Scientist: The binder covers a patch of helices and adjoining loops, with aromatic and charged side chains, on a helix-turn-helix transcriptional regulator from Lactobacillales. It is an antibody Fv, numbered sequentially along each chain.

Target: MYTKEGDNINSILKNSSIKRYRQFAGYTQKSLSSELNIPLSTYRQKEQGRTSFSDNEKEKIKAIFSRKIGRVTIDDIFFN

Starting antibody: VH: EVQLLESGGDLIQPGGSLRLSCAASGVTFSNYPASWVRQAPGKGLEWVSIIIAGGITRYADSVKGRFTISRDNSKNTLYLQMHSLRAEDTAVYYCARLQGPFPFGVWGKGTTVTVSS VL: DIVMTQSPSFLSASVGDRVTITCRASQGDSKFFAWYQQKPGKAPKLLIQAASTLQSGVPSRFSGSGSGTEFTLTISSLQPEDFATYYCQQAGGTSFTFGQGTKVEIK

Colleague: Nothing here is measured in a lab; structures and outcomes alike are computed. Each mutant is compared with the current lead, initially the starting antibody.

Scientist: Light Gly93 grazes target Arg20, Gln23 and Phe24. What happens to binding with glycine 93 to aspartate?

Colleague: It likely stays put, so the mutation is not kept. The aspartate only brushes Arg20, forming no salt bridge.

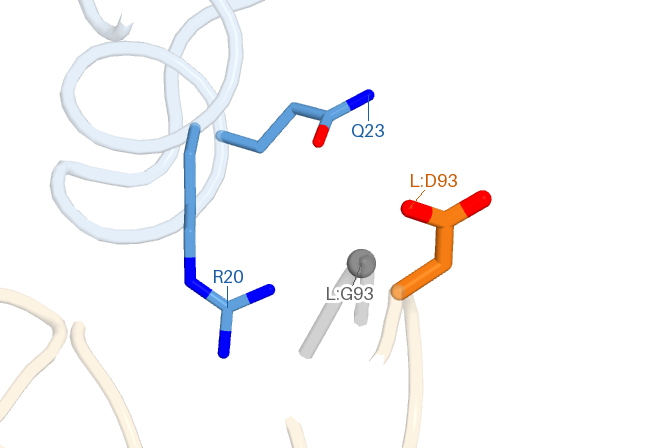
Light glycine 93 to aspartate near target Arg20 and Gln23, with old side chains gray, new ones orange and target residues blue. Dashes in these pictures mark polar contacts in a single prediction; only those that persist from model to model count as bonds in the text.

Scientist: Heavy Ala53 rests against target Lys68. Alanine 53 to glutamate would impair recognition. True?

Colleague: True, and severely, by prediction. No reliable pose emerges. Despite the attractive charge nearby, there may be no room for glutamate.

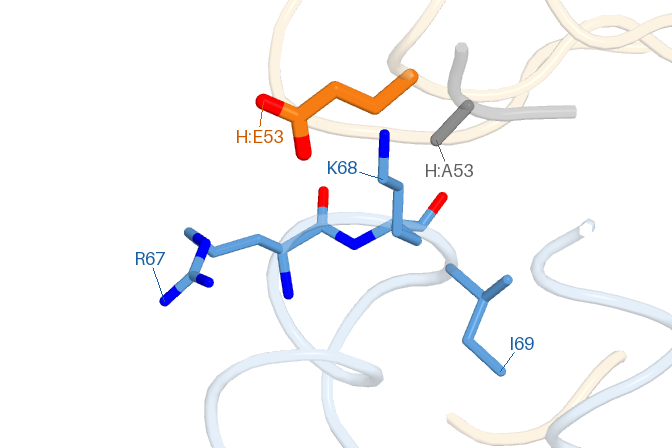
Heavy alanine 53 to glutamate beside target Arg67, Lys68 and Ile69.

Scientist: Light Phe32 lies against target Ser17, Arg20 and Tyr21. What does phenylalanine 32 to isoleucine, with light glycine 93 to serine, do to affinity?

Colleague: It is predicted to reduce it, and the pose becomes uncertain. Losing the flat ring may matter, but either mutation could be responsible.

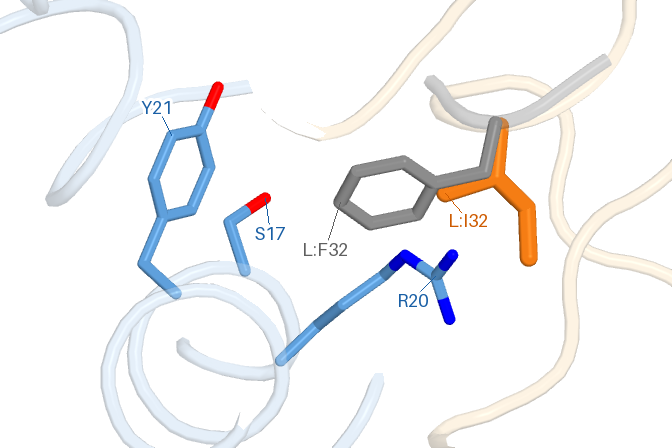
Light phenylalanine 32 to isoleucine, overlaid on the lead's pose, with target Ser17, Arg20 and Tyr21.

Scientist: Heavy Gly100 just reaches target Ile69. Rate glycine 100 to glutamate for binding.

Colleague: Harmful, most likely. The model finds no dependable pose. A long acidic side chain may crowd the site or repel target Asp76.

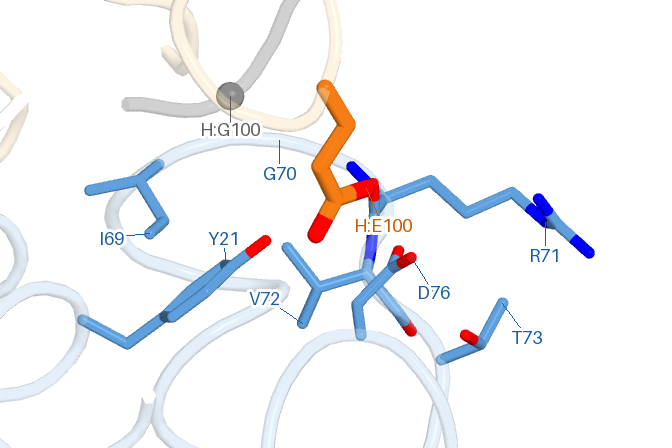
Heavy glycine 100 to glutamate, overlaid on the lead's pose, near target Tyr21, Ile69, Arg71 and Asp76.

Scientist: Heavy Asn31 has a backbone hydrogen bond with target Gly70. What happens with asparagine 31 to serine plus heavy glycine 100 to alanine?

Colleague: Binding likely holds level, and neither is kept. The backbone bond survives, needing no particular side chain. Ala100 meets target Tyr21, while heavy Phe102 replaces heavy Pro101 against target Tyr21 and Phe24.

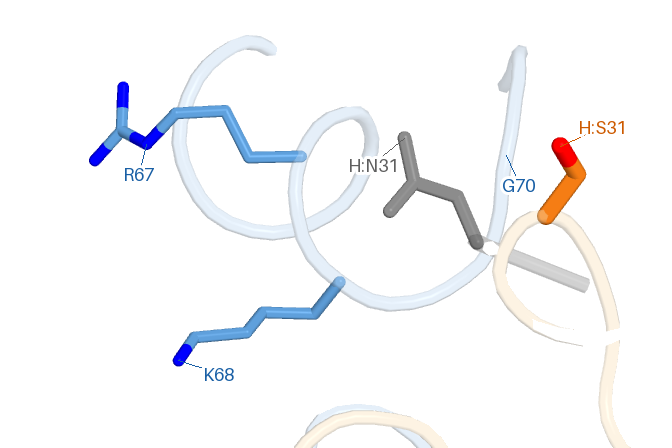
Heavy asparagine 31 to serine near target Arg67, Lys68 and Gly70.

Scientist: Light Gly92 skims target Arg20. Would glycine 92 to serine impair recognition?

Colleague: No, predicted recognition stays steady, and the lead stands. Serine makes the same glancing contact.

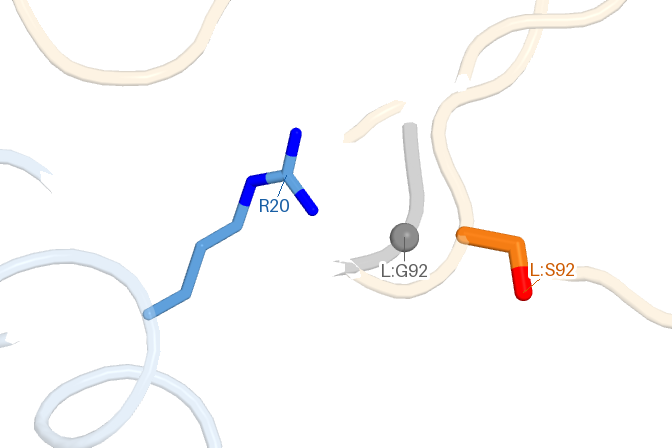
Light glycine 92 to serine beside target Arg20.

Scientist: Back at heavy Gly100, by target Ile69, what does glycine 100 to serine do to affinity?

Colleague: It raises predicted affinity, making this mutant the current lead. Serine hydrogen-bonds to target Tyr21 and Asp76. Heavy Phe102 again takes over from Pro101, and heavy Leu98 reaches target Phe24. Since the alanine mutant shows a similar handover without a gain, the hydroxyl probably makes the difference.

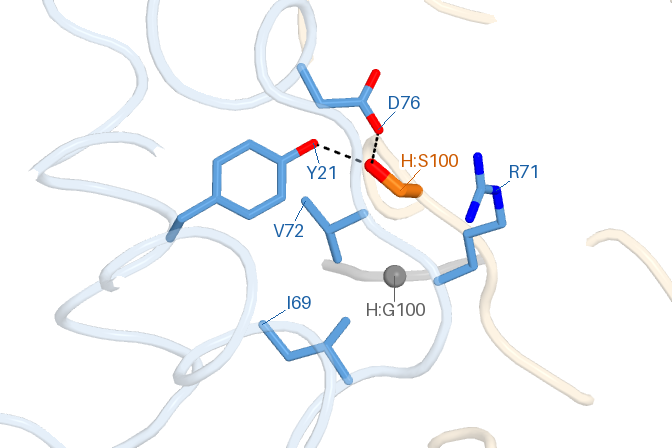
Heavy glycine 100 to serine among target Tyr21, Ile69, Arg71 and Asp76.

Scientist: Heavy Pro101 now only grazes target Tyr21. Rate proline 101 to serine.

Colleague: Very harmful, most likely. Serine still grazes Tyr21, but heavy Ser100 loses its bond to that residue and heavy Leu98 leaves target Phe24. Proline's rigid ring may hold the loop in shape.

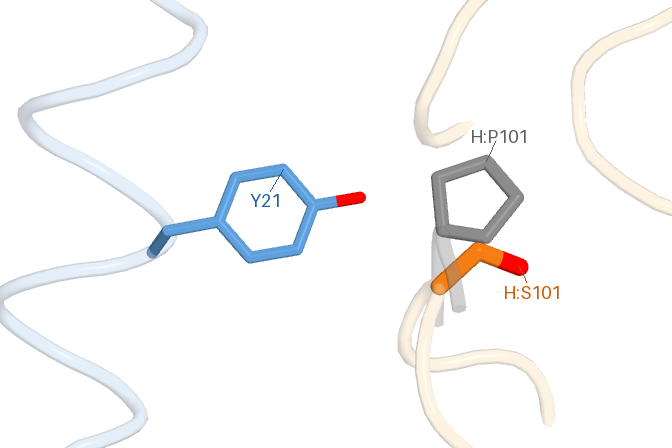
Heavy proline 101 to serine beside target Tyr21.

Scientist: Heavy Arg58 hydrogen-bonds to the backbone of target Gln23 and Phe24. What happens with arginine 58 to phenylalanine?

Colleague: Binding likely changes little, so arginine stays. The ring finds no lasting contact, suggesting those bonds are dispensable.

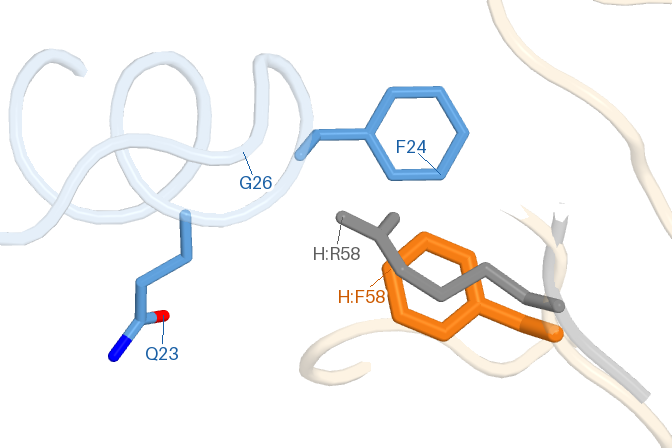
Heavy arginine 58 to phenylalanine near target Gln23, Phe24 and Gly26.

Scientist: Light Phe32 still covers target Ser17, Arg20 and Tyr21. Phenylalanine 32 to isoleucine alone would impair recognition. True?

Colleague: True, the predicted loss is large, with no trustworthy pose. A branched side chain probably cannot replace a broad ring against arginine and tyrosine.

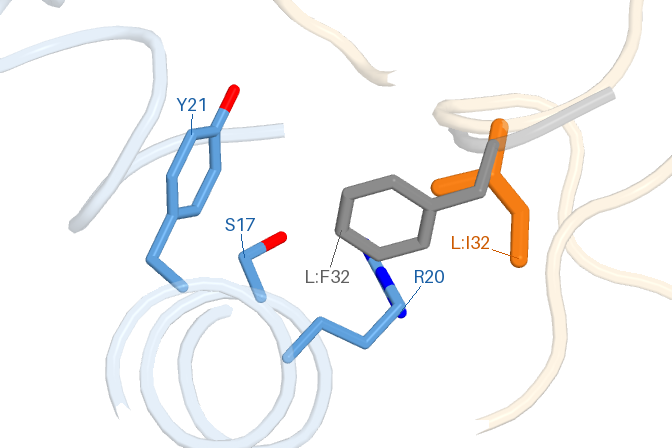
Light phenylalanine 32 to isoleucine with target Ser17, Arg20 and Tyr21.

Scientist: Light Thr94 brushes target Gln23. What does threonine 94 to alanine do to affinity?

Colleague: It lowers it, by prediction. Alanine has no stable contact, and heavy Ile52 leaves target Lys68. These small changes don't clearly explain the drop.

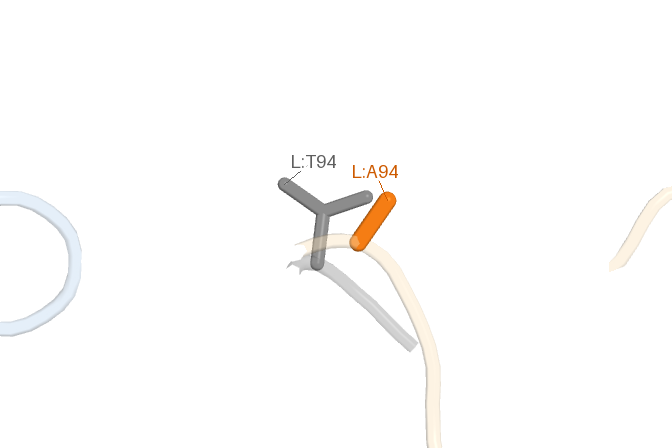
Light threonine 94 to alanine, with the old binder overlaid on the new pose and no target residue close enough to draw.

Scientist: Light Asp29 skims target Arg20, which light Phe32 also covers. Rate aspartate 29 to glutamate with phenylalanine 32 to glycine.

Colleague: Very harmful, most likely, and no convincing pose remains. Removing the ring is a plausible cause, given the isoleucine result, though the glutamate's share is unknown.

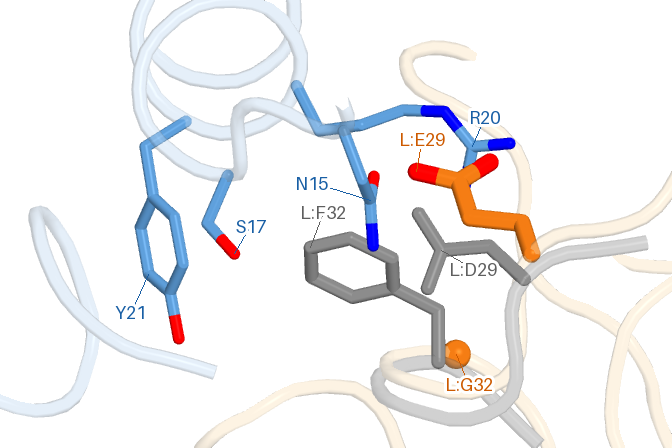
Light aspartate 29 to glutamate and phenylalanine 32 to glycine, overlaid on the lead's pose, near target Ser17, Arg20 and Tyr21.

Scientist: Heavy Ser100 bonds to target Tyr21 and Asp76, and light Phe96 sits against target Phe24. What happens with serine 100 to arginine plus phenylalanine 96 to tryptophan?

Colleague: Binding likely falls sharply. Arginine forms a salt bridge with Asp76, but loses the Tyr21 bond and approaches the like-charged target Arg71. Tryptophan still meets Phe24, while heavy Pro33 and Phe102 leave target Ile69. Either larger side chain could be disruptive.

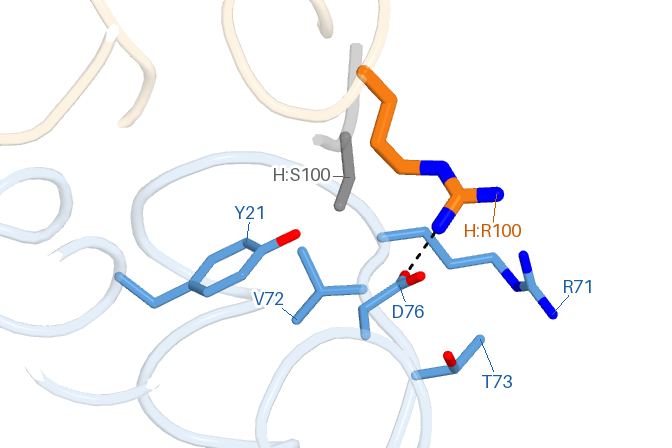
Heavy serine 100 to arginine near target Tyr21, Arg71 and Asp76.

Scientist: Light Ala91 bonds through its backbone to target Arg20, one of light Phe32's partners. Would alanine 91 to aspartate with phenylalanine 32 to tyrosine impair recognition?

Colleague: Yes, greatly, in the prediction. Asp91 adds a salt bridge to Arg20 and Tyr32 hydrogen-bonds to target Ser17, but the ring leaves target Tyr21 and heavy Ser100 loses target Asp76. The new polar contacts may come at the expense of fit, though neither mutation is isolated.

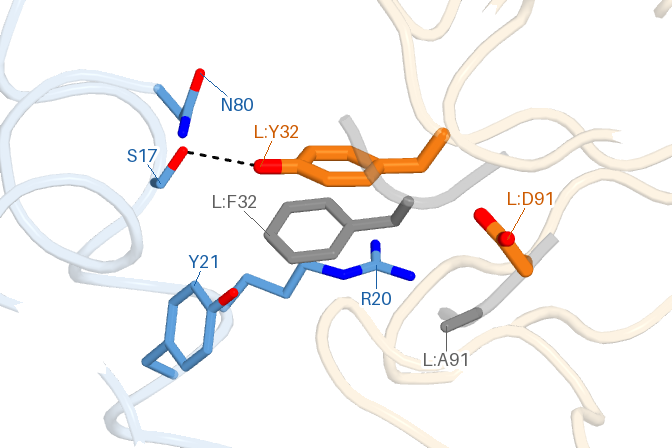
Light phenylalanine 32 to tyrosine and alanine 91 to aspartate near target Ser17, Arg20 and Tyr21.

Scientist: Heavy Ile52 contacts target Phe24 and Lys68, and light Gly93 grazes target Arg20, Gln23 and Phe24. What does isoleucine 52 to leucine with glycine 93 to aspartate do to affinity?

Colleague: It is expected to raise it, and both enter the current lead. Leucine lies against target Phe24 and Ile69, and heavy Ala53 and Gly54 gain backbone bonds with target Arg67 through Ile69. Asp93 now forms a salt bridge with Arg20. Leucine may seat the loop better, but aspartate's neutral result comes from an earlier lead, so the credit cannot be divided.

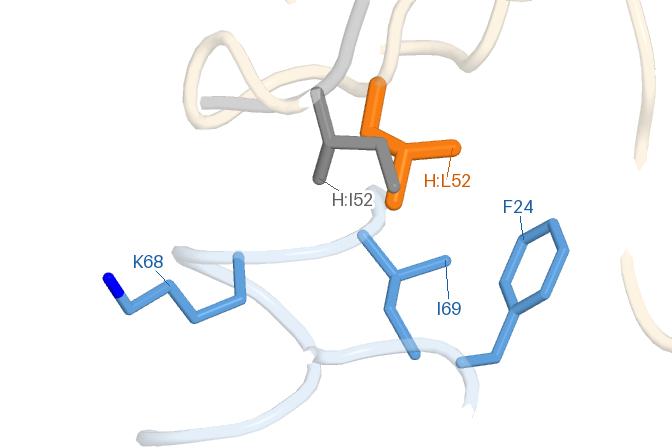
Heavy isoleucine 52 to leucine with target Phe24, Lys68 and Ile69.

Scientist: Heavy Pro33 rests on target Ile69. Rate proline 33 to phenylalanine.

Colleague: Very harmful, most likely. The ring reaches target Phe24 as well as Ile69, but the pose shifts, breaking backbone bonds from heavy Ala53 and Gly54. It is probably too bulky.

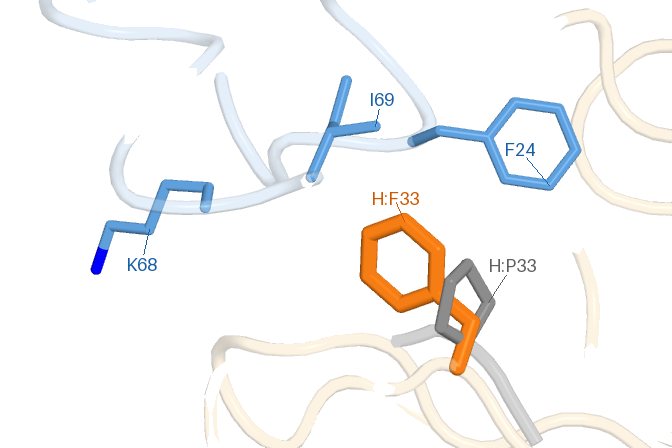
Heavy proline 33 to phenylalanine, with the old binder overlaid on the new pose, near target Phe24, Lys68 and Ile69.

Scientist: Heavy Leu52 touches target Phe24 and Ile69. What happens with leucine 52 to alanine?

Colleague: Binding likely goes down. Alanine touches both but presumably fills the space less well. Heavy Phe102 also leaves Ile69, and light Lys31 loses bonds to the backbone of target Asp75 and Asp76.

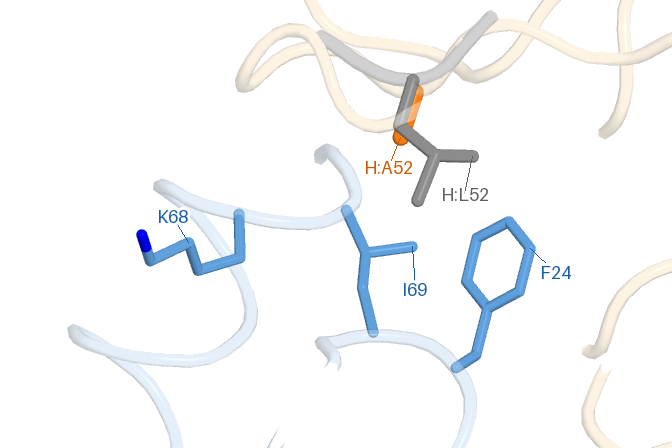
Heavy leucine 52 to alanine with target Phe24, Lys68 and Ile69.

Scientist: Heavy Ala34 has no lasting target contact. Alanine 34 to valine would impair recognition. True?

Colleague: Not true; predicted recognition improves, and this becomes the current lead. Valine makes no steady contact either. Heavy Leu98 regains target Phe24 while a few other contacts disappear. Better internal packing is possible, but the contacts don't explain the gain.

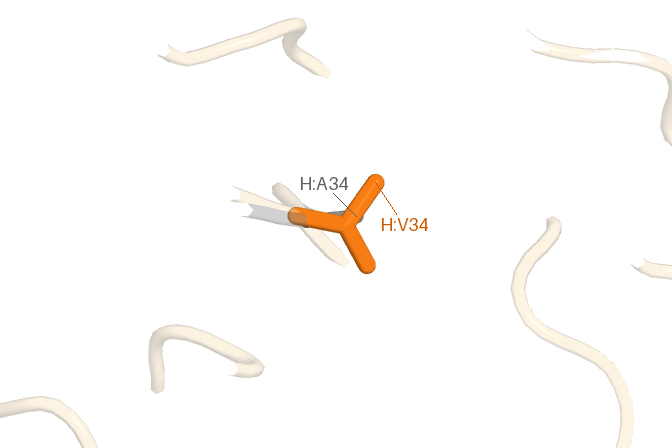
Heavy alanine 34 to valine, with no target residue close enough to draw.

Scientist: Which design comes out best?

Colleague: That one, predicted to bind far better than the start, with a confidently modelled interface. It carries heavy alanine 34 to valine, isoleucine 52 to leucine and glycine 100 to serine, plus light glycine 93 to aspartate.

Its sequence: VH: EVQLLESGGDLIQPGGSLRLSCAASGVTFSNYPVSWVRQAPGKGLEWVSIILAGGITRYADSVKGRFTISRDNSKNTLYLQMHSLRAEDTAVYYCARLQSPFPFGVWGKGTTVTVSS VL: DIVMTQSPSFLSASVGDRVTITCRASQGDSKFFAWYQQKPGKAPKLLIQAASTLQSGVPSRFSGSGSGTEFTLTISSLQPEDFATYYCQQAGDTSFTFGQGTKVEIK

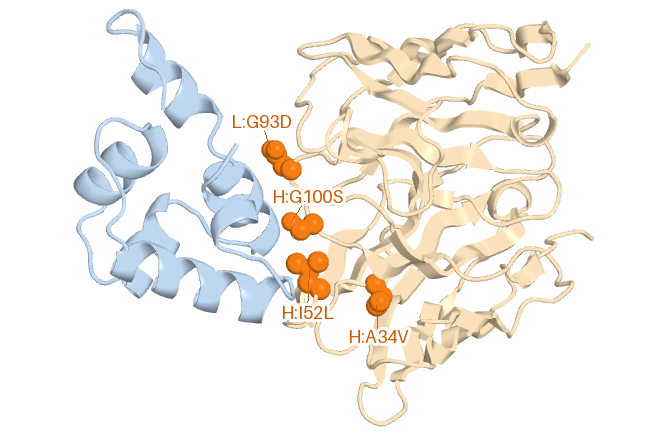
The final complex, with the target pale blue, the binder pale orange and side chains that differ from the start as orange spheres.

Scientist: What does this target want from a binder?

Colleague: The predictions favor well-fitted hydrophobic side chains around target Tyr21, Phe24 and Ile69: heavy Pro33, Leu52, Leu98 and Phe102, with light Phe32 and Phe96. They favor a small hydroxyl at heavy 100 linking target Tyr21 and Asp76, next to a rigid heavy Pro101. In the best model, heavy Ala53 and Gly54 pair with the target backbone, and light Asp29 and Asp93 meet target Arg20. Heavy Val34 and light Thr94 are also preferred, for less clear reasons.

They disfavor losing the ring at light 32, adding bulk at heavy 33, shrinking heavy 52, and placing long charged side chains at heavy 53 or 100. A new salt bridge seems worth little if the surrounding fit suffers.